# Nanobody variants against an Aerococcus DUF503 protein

This site on the DUF503 domain-containing protein from Aerococcus poses a problem of mixed chemistry. Charged side chains on helices lie beside nonpolar groups on helices and loops, so a binder must cover greasy surface without leaving buried charges unpaired. All structures and outcomes here are computed predictions, with no laboratory measurement behind them.

Target: MYVLAFELTCRLSGIQSLKDKRRLIKSIIQRCQRNYGVSAAEIAHLDDHHFMSLGFALVSNTYSKTRNRLLQLKEEVEMTYPIEIVACDWYEGV

Starting nanobody: QVQLVESGGGLVQAGGSLRLSCAASGFTFSLYPMAWFRRAPGKEREFVAAIRWKGDSTYYADSVKGRFTISRDHAKNTVSLQMNSLRPEDTAVYYCAAGLGWPPLGGPPEEFDYWGQGTRVTVSA

In silico complex, binder last:
């Protein structure tokens, strides 16, 4: 059993309020859950308009498929939303 | 509170032009792709045009391509639809829409979170 996770730390340009940040985070999380079947949450920068950290986790019986699926998620988020990913931190369980 | 308010609709003769405008407030405009939809009498809403949050990409329905131009103005928080060479088939209520994420061309109406009340365009023969 493989459990893979990563934390994406993103810079948010032009956001003026925590309300807009929360709308953006909700949209990203819901799309990723729908398209990739991940567990997802905001991890850090909760009171900061300029940054967000989003955690994503996936369980599978195949390490390489799990890793590639999370990399596809990262690419889709970069293409779909006006954000800049500035860090990608990987975490492995088991 | 999010508001999208359309204006610029009216009655025009075939071959004429109109410019629709949509004023946006209550959200960070630069985060949102914007779109125009229309609903003809007795028909369902159909996609007309969309523009990416930076204005660097646009998409058009085949029925309007080459005649309509979507644009956005970040200083005024507005999106516009320039409609040229109008036809009676363009008669509809036109709606401005906004939603987070850049969907594929002609994405369904469900992918848009916010809608205006609409502006009526009537094109007479």
């Amino acid at each position: 059993m493989y459990v893979l996770a990563f934390e994406l730390t993103c810079r948010l340009s032009g956001i003026q309020s925590l309300k807009d940040k929360r709308r953006l985070i909700k949209s990203i999380i819901q799309r990723c859950q729908r398209n990739y079947g991940v567990s997802a949450a905001e991890i850090a920068h909760l009171d900061d308009h300029h940054f967000m950290s989003l955690g994503f986790a996936l369980v599978s019986n195949t390490y390489s498929k799990t890793r590639n699926r999370l990399l596809q998620l990262k690419e889709e988020v970069e293409m779909t939303y006006p954000i800049e990913i500035v860090a990608c931190d990987w975490y492995e369980g088991v | 509170q999010v508001q999208l308010v359309e204006s610029g609709g009216g009655l025009v003769q075939a071959g004429g032009s109109l410019r629709l405008s949509c004023a946006a407030s209550g959200f960070t405009f630069s985060l949102y792709p914007m779109a125009w939809f229309r609903r003809a009498p007795g028909k369902e809403r159909e996609f007309v045009a969309a523009i990416r949050w930076k204005g660097d990409s646009t998409y058009y329905a085949d029925s309007v391509k080459g005649r309509f131009t979507i644009s956005r103005d970040h200083a005024k928080n507005t999106v516009s639809l320039q409609m040229n060479s109008l036809r009676p088939e363009d008669t509809a209520v036109y709606y401005c829409a906004a939603g987070l994420g850049w969907p594929p061309l002609g994405g369904p109406p469900e992918e848009f979170d916010y809608w205006g009340q609409g502006t009526r365009v009537t094109v007479s023969a």

Numbering is sequential along each chain and follows no antibody scheme. The nanobody meets the target with three loops, CDR1, CDR2 and CDR3. Each mutant is compared with the template, meaning the best design so far.

## 1. Phe27→Pro

Phe27 in CDR1 only grazes target Asp20 and Arg23. The proline mutant is a poorer predicted binder and is dropped. It cannot be placed reliably on the target. Proline may distort the loop by restricting its backbone and removing an aromatic support.

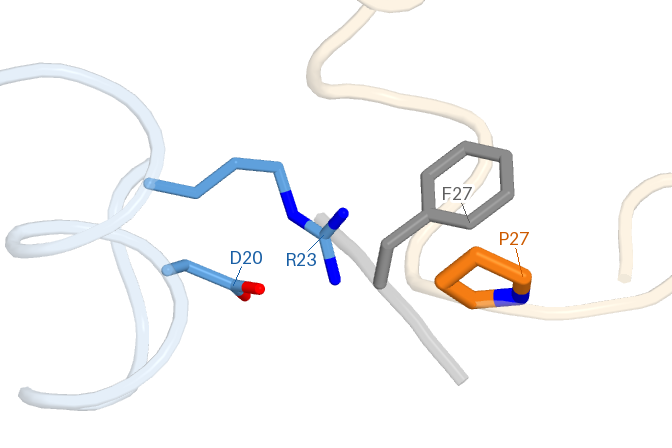
Phe27→Pro, with the old side chain in gray, the new one in orange, and target Asp20 and Arg23 in blue. The close-ups each come from a single predicted structure, whose polar contacts are dashed; only those that persist from model to model count as bonds in the text.

## 2. Leu31→Ile

Leu31 in CDR1 rests against target Ile15 and Pro82. With isoleucine, predicted binding is about the same, and the template keeps leucine. The new side chain meets the same partners, suggesting that this nonpolar patch accepts either branching pattern.

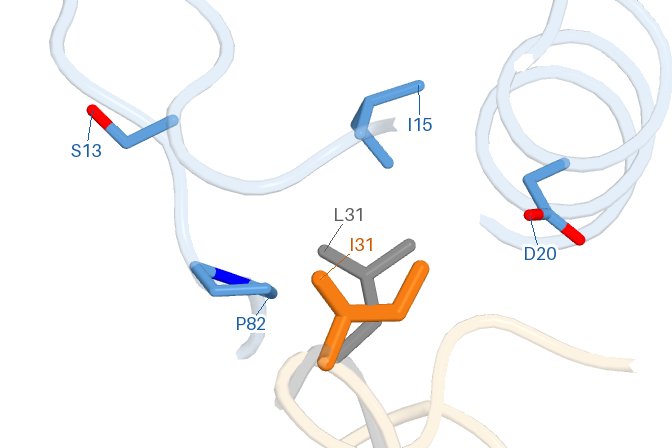
Leu31→Ile with target Ser13, Ile15, Asp20 and Pro82.

## 3. Lys54→Asp

Lys54 in CDR2 has no lasting contact with the target. The aspartate mutant comes out ahead in the prediction and becomes the template. Asp54 also lacks a steady partner, so contacts do not explain the gain. A more negative binder may suit this arginine-bearing site at long range.

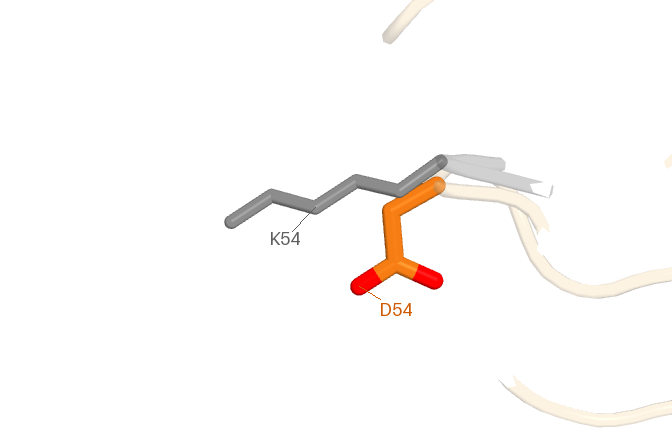
Lys54→Asp, with no target residue near enough to draw.

## 4. Gly101→Leu

Gly101 in CDR3 lies just within reach of target Arg31, Thr80 and Tyr81. Predicted binding is far weaker with leucine, so glycine stays. No dependable bound arrangement emerges. A side chain here may crowd the interface or disfavor a backbone shape that glycine adopts easily.

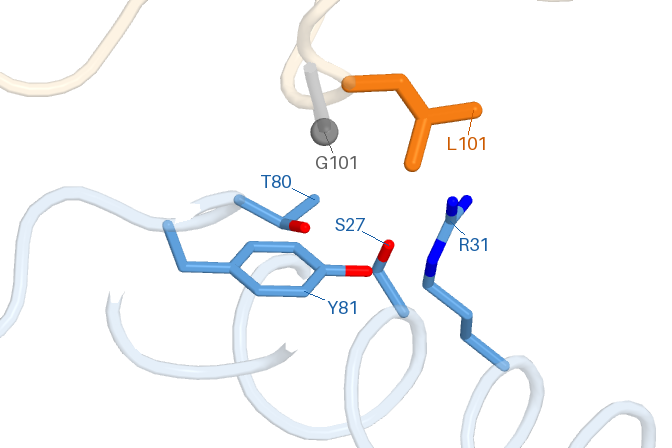
Gly101→Leu with target Ser27, Arg31, Thr80 and Tyr81.

## 5. Trp53→Thr

Trp53 in CDR2 lies across target Thr80, Tyr81 and Pro82. The substitution is computed to be strongly unfavorable and is discarded. The mutant's position on the target is uncertain, but threonine is probably too small to replace the broad surface of the indole ring.

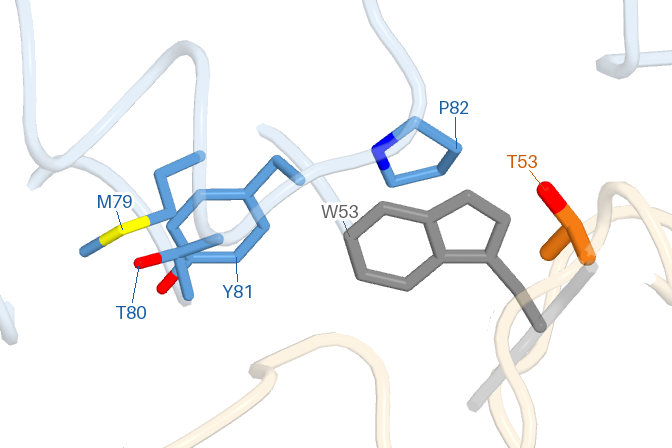
Trp53→Thr with target Met79, Thr80, Tyr81 and Pro82.

## 6. Tyr32→Glu

Tyr32 in CDR1 forms a hydrogen bond with target Asp20. The glutamate mutant comes out far behind in the prediction, and tyrosine is retained. Its contacts cannot be assigned with confidence. Replacing a hydrogen bond donor with a carboxylate plausibly introduces repulsion from the target's aspartate.

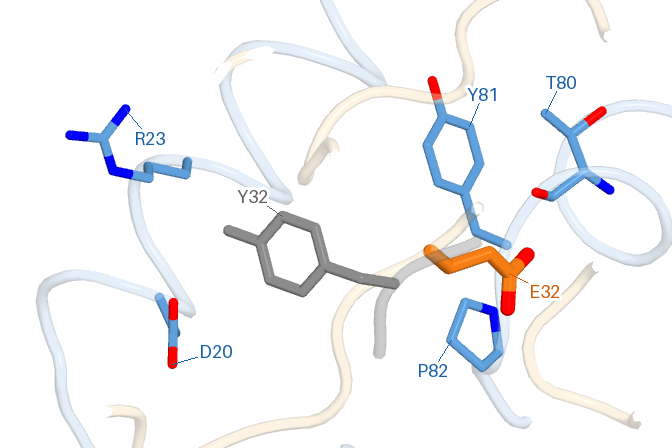
Tyr32→Glu laid onto the template's pose, with target Asp20, Arg23, Thr80, Tyr81 and Pro82.

## 7. Thr28→Phe

Thr28 in CDR1 hydrogen bonds to target Asp20 through both side chain and backbone, and also to the backbone of target Gln16. Predicted binding is weaker with phenylalanine, so the template stands. The ring settles against target Gly14 and Ile15, and the hydrogen bonds disappear. Nonpolar contact apparently fails to repay their loss.

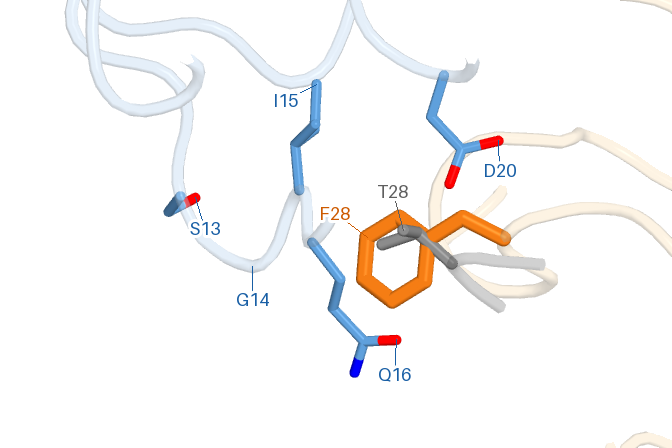
Thr28→Phe with target Ser13, Gly14, Ile15, Gln16 and Asp20.

## 8. Leu31→Ile/Gly107→Phe

In the current template, binder Leu31 contacts target Ile15, Asp20, Leu24 and Pro82, while Gly107 in CDR3 has no steady target partner. The double mutant is a better predicted binder, and both substitutions are carried forward.

Binder Ile31 sits against target Ile15 and Pro82, and Phe107 makes no consistent target contact, which leaves the gain unexplained. Isoleucine alone makes little difference in mutant 2, hinting at a role for Phe107, but that comparison uses an earlier template and Phe107 is not tested alone.

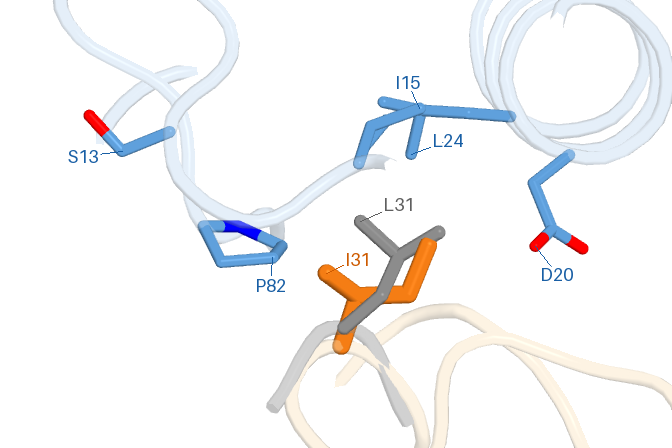
Leu31→Ile with target Ser13, Ile15, Asp20, Leu24 and Pro82.

## 9. Tyr32→Trp/Leu100→Gln

Binder Tyr32 now only brushes target Asp20 and Arg23, whereas Leu100 in CDR3 nestles against target Arg23, Leu24 and Ser27. The pair is computed to be highly unfavorable and is not kept. No well-defined complex results. Glutamine may weaken nonpolar contact with the helix, or tryptophan may crowd its neighbors, and the effects cannot be separated.

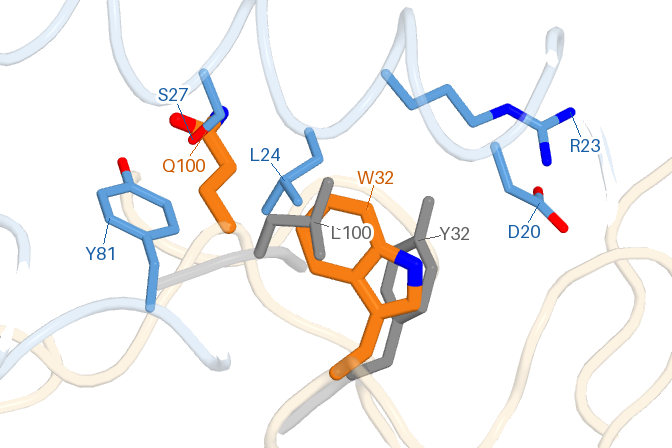
Tyr32→Trp/Leu100→Gln with target Asp20, Arg23, Leu24, Ser27 and Tyr81.

## 10. Ile31→Gln

Binder Ile31 covers target Ile15 and Pro82. The glutamine mutant is a much poorer predicted binder, so isoleucine remains. The prediction does not settle on a binding mode. An amide pressed against this patch would probably give up water without finding good replacement hydrogen bonds.

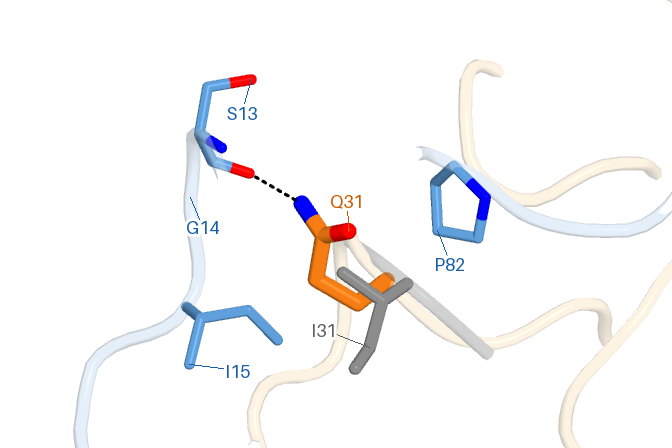
Ile31→Gln with target Ser13, Gly14, Ile15 and Pro82.

## 11. Glu111→Tyr

Glu111 in CDR3 forms a salt bridge with target Arg31. Predicted binding is stronger with tyrosine, and this mutant becomes the template.

Tyr111 lies against target Arg31 and hydrogen bonds to target Arg34. The backbones of binder Leu100, Gly101 and Trp102 all gain hydrogen bonds to that same Arg31. Meanwhile, binder Leu100 loses contact with target Ser27, and binder Tyr114 loses its hydrogen bond to target Arg23. The ring may hold Arg31 where the CDR3 backbone can receive it, an arrangement that seems to outweigh the salt bridge.

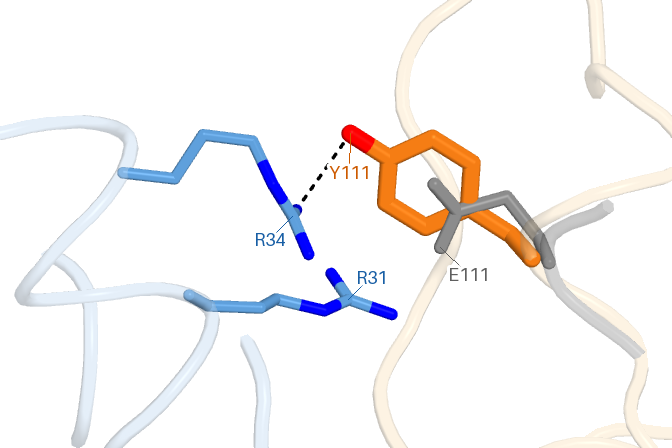
Glu111→Tyr with target Arg31 and Arg34.

## 12. Pro103→Leu

Pro103 in CDR3 makes only glancing contact with target Arg31. The leucine mutant falls far behind in the prediction and is set aside.

Leu103 touches the arginine just as lightly, but its neighbors change. Binder Gly101 and Trp102 lose their backbone hydrogen bonds to target Arg31, and Tyr111 no longer rests against it, although Leu100 regains target Ser27. Proline's rigid ring probably shapes the loop around the arginine.

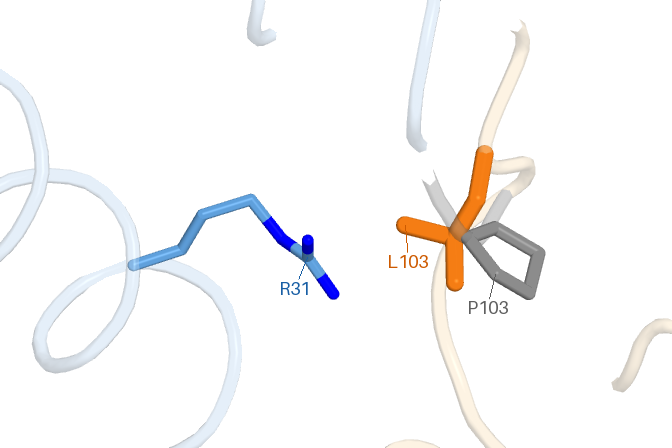
Pro103→Leu with target Arg31.

## 13. Ile31→Tyr

Binder Ile31 still sits against target Ile15 and Pro82. Tyrosine makes predicted binding much weaker, and the template is unchanged. The new contacts are uncertain. Since leucine and isoleucine are tolerated while glutamine and tyrosine are not, the patch appears to prefer a medium-sized, wholly nonpolar side chain.

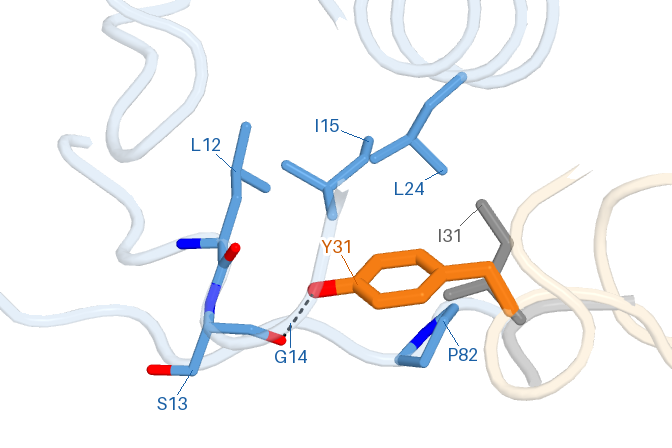
Ile31→Tyr with target Leu12, Ser13, Gly14, Ile15, Leu24 and Pro82.

## 14. Trp102→Tyr

Trp102 in CDR3 uses its backbone to hydrogen bond with target Arg31 and with the backbone of target Thr80. The substitution is computed to be unfavorable, so tryptophan stays. Tyr102 preserves these bonds, and the contacts therefore offer no explanation. The larger ring might support the loop's own structure better.

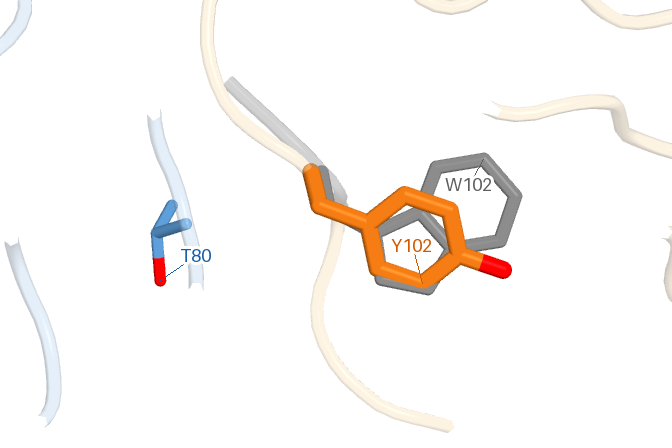
Trp102→Tyr with target Thr80.

## 15. Gly101→Tyr

The backbone of binder Gly101 now hydrogen bonds to target Arg31. The tyrosine mutant is a poorer predicted binder and is not carried forward.

Tyr101 leans on target Arg31, Thr80 and Tyr81 and hydrogen bonds to target Glu76, while binder Trp102 gains packing against Thr80. However, binder positions 100 to 102 all lose their backbone bonds to the arginine. Together with the leucine result in mutant 4, this suggests that a bulky side chain disturbs the loop's close fit, even when it finds contacts of its own.

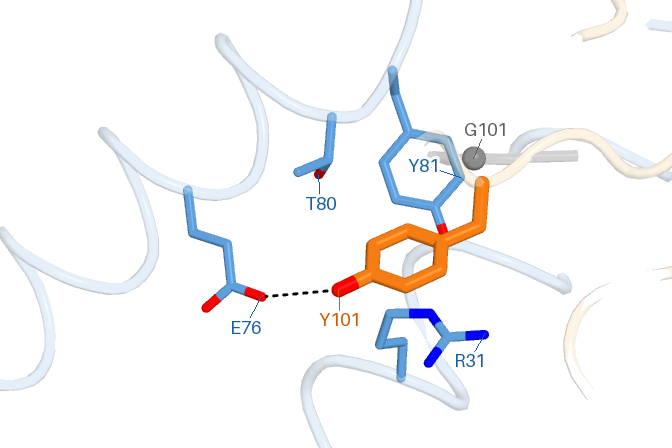
Gly101→Tyr with target Arg31, Glu76, Thr80 and Tyr81.

## 16. Gly26→Asp/Pro104→Gln

Gly26 in CDR1 makes a backbone hydrogen bond to target Arg23, and Pro104 in CDR3 skims target Arg31. Predicted binding is far weaker for the pair, and neither substitution is kept. The mutant has no trustworthy placement on the target. Losing glycine's flexibility or proline's rigidity could reshape the respective loop, but neither can be singled out.

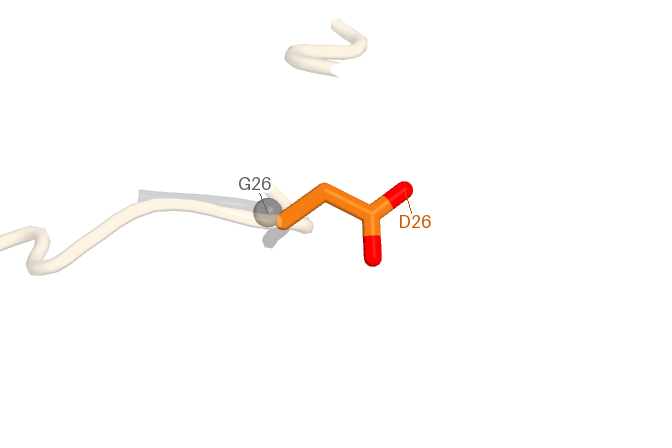
Gly26→Asp, with no target residue close enough to be shown.

## The best design and what the target favors

The best design overall is mutant 11, which carries Leu31→Ile/Lys54→Asp/Gly107→Phe/Glu111→Tyr. It is a far better predicted binder than the starting nanobody, and its interface is modelled with moderate confidence.

Final nanobody: QVQLVESGGGLVQAGGSLRLSCAASGFTFSIYPMAWFRRAPGKEREFVAAIRWDGDSTYYADSVKGRFTISRDHAKNTVSLQMNSLRPEDTAVYYCAAGLGWPPLGFPPEYFDYWGQGTRVTVSA

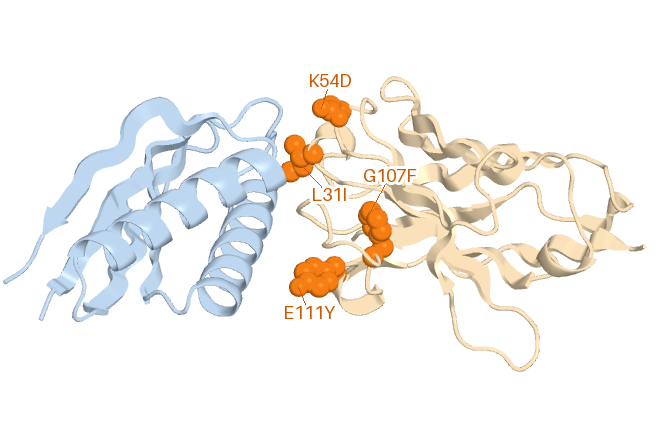
The whole final complex, with the target in pale blue, the binder in pale orange, and side chains that differ from the start as orange spheres.

In CDR1, the predictions favor a small hydrogen bonding side chain, Thr28, opposite target Asp20, and leucine or isoleucine at binder position 31 against target Ile15 and Pro82. The backbone of binder Gly26 engages target Arg23. In CDR2, they favor the broad ring of Trp53 over target Thr80, Tyr81 and Pro82.

In CDR3, they favor a loop fitted around target Arg31. Binder Leu100, Gly101 and Trp102 offer it backbone hydrogen bonds, Pro103 probably holds the shape, and Tyr111 adds an aromatic face while reaching target Arg34. Leu100 also covers target Arg23 and Leu24, and Trp102 pairs with the backbone of target Thr80. Binder Asp54 and Phe107 belong to the favored design, although neither has a steady target contact.

The predictions argue against polar or oversized side chains at binder position 31, an acid at 32, a small residue at 53, and bulk at 28 or 101. They also favor keeping binder Phe27 and Pro103, which touch the target only lightly but may position the loops that carry the interface.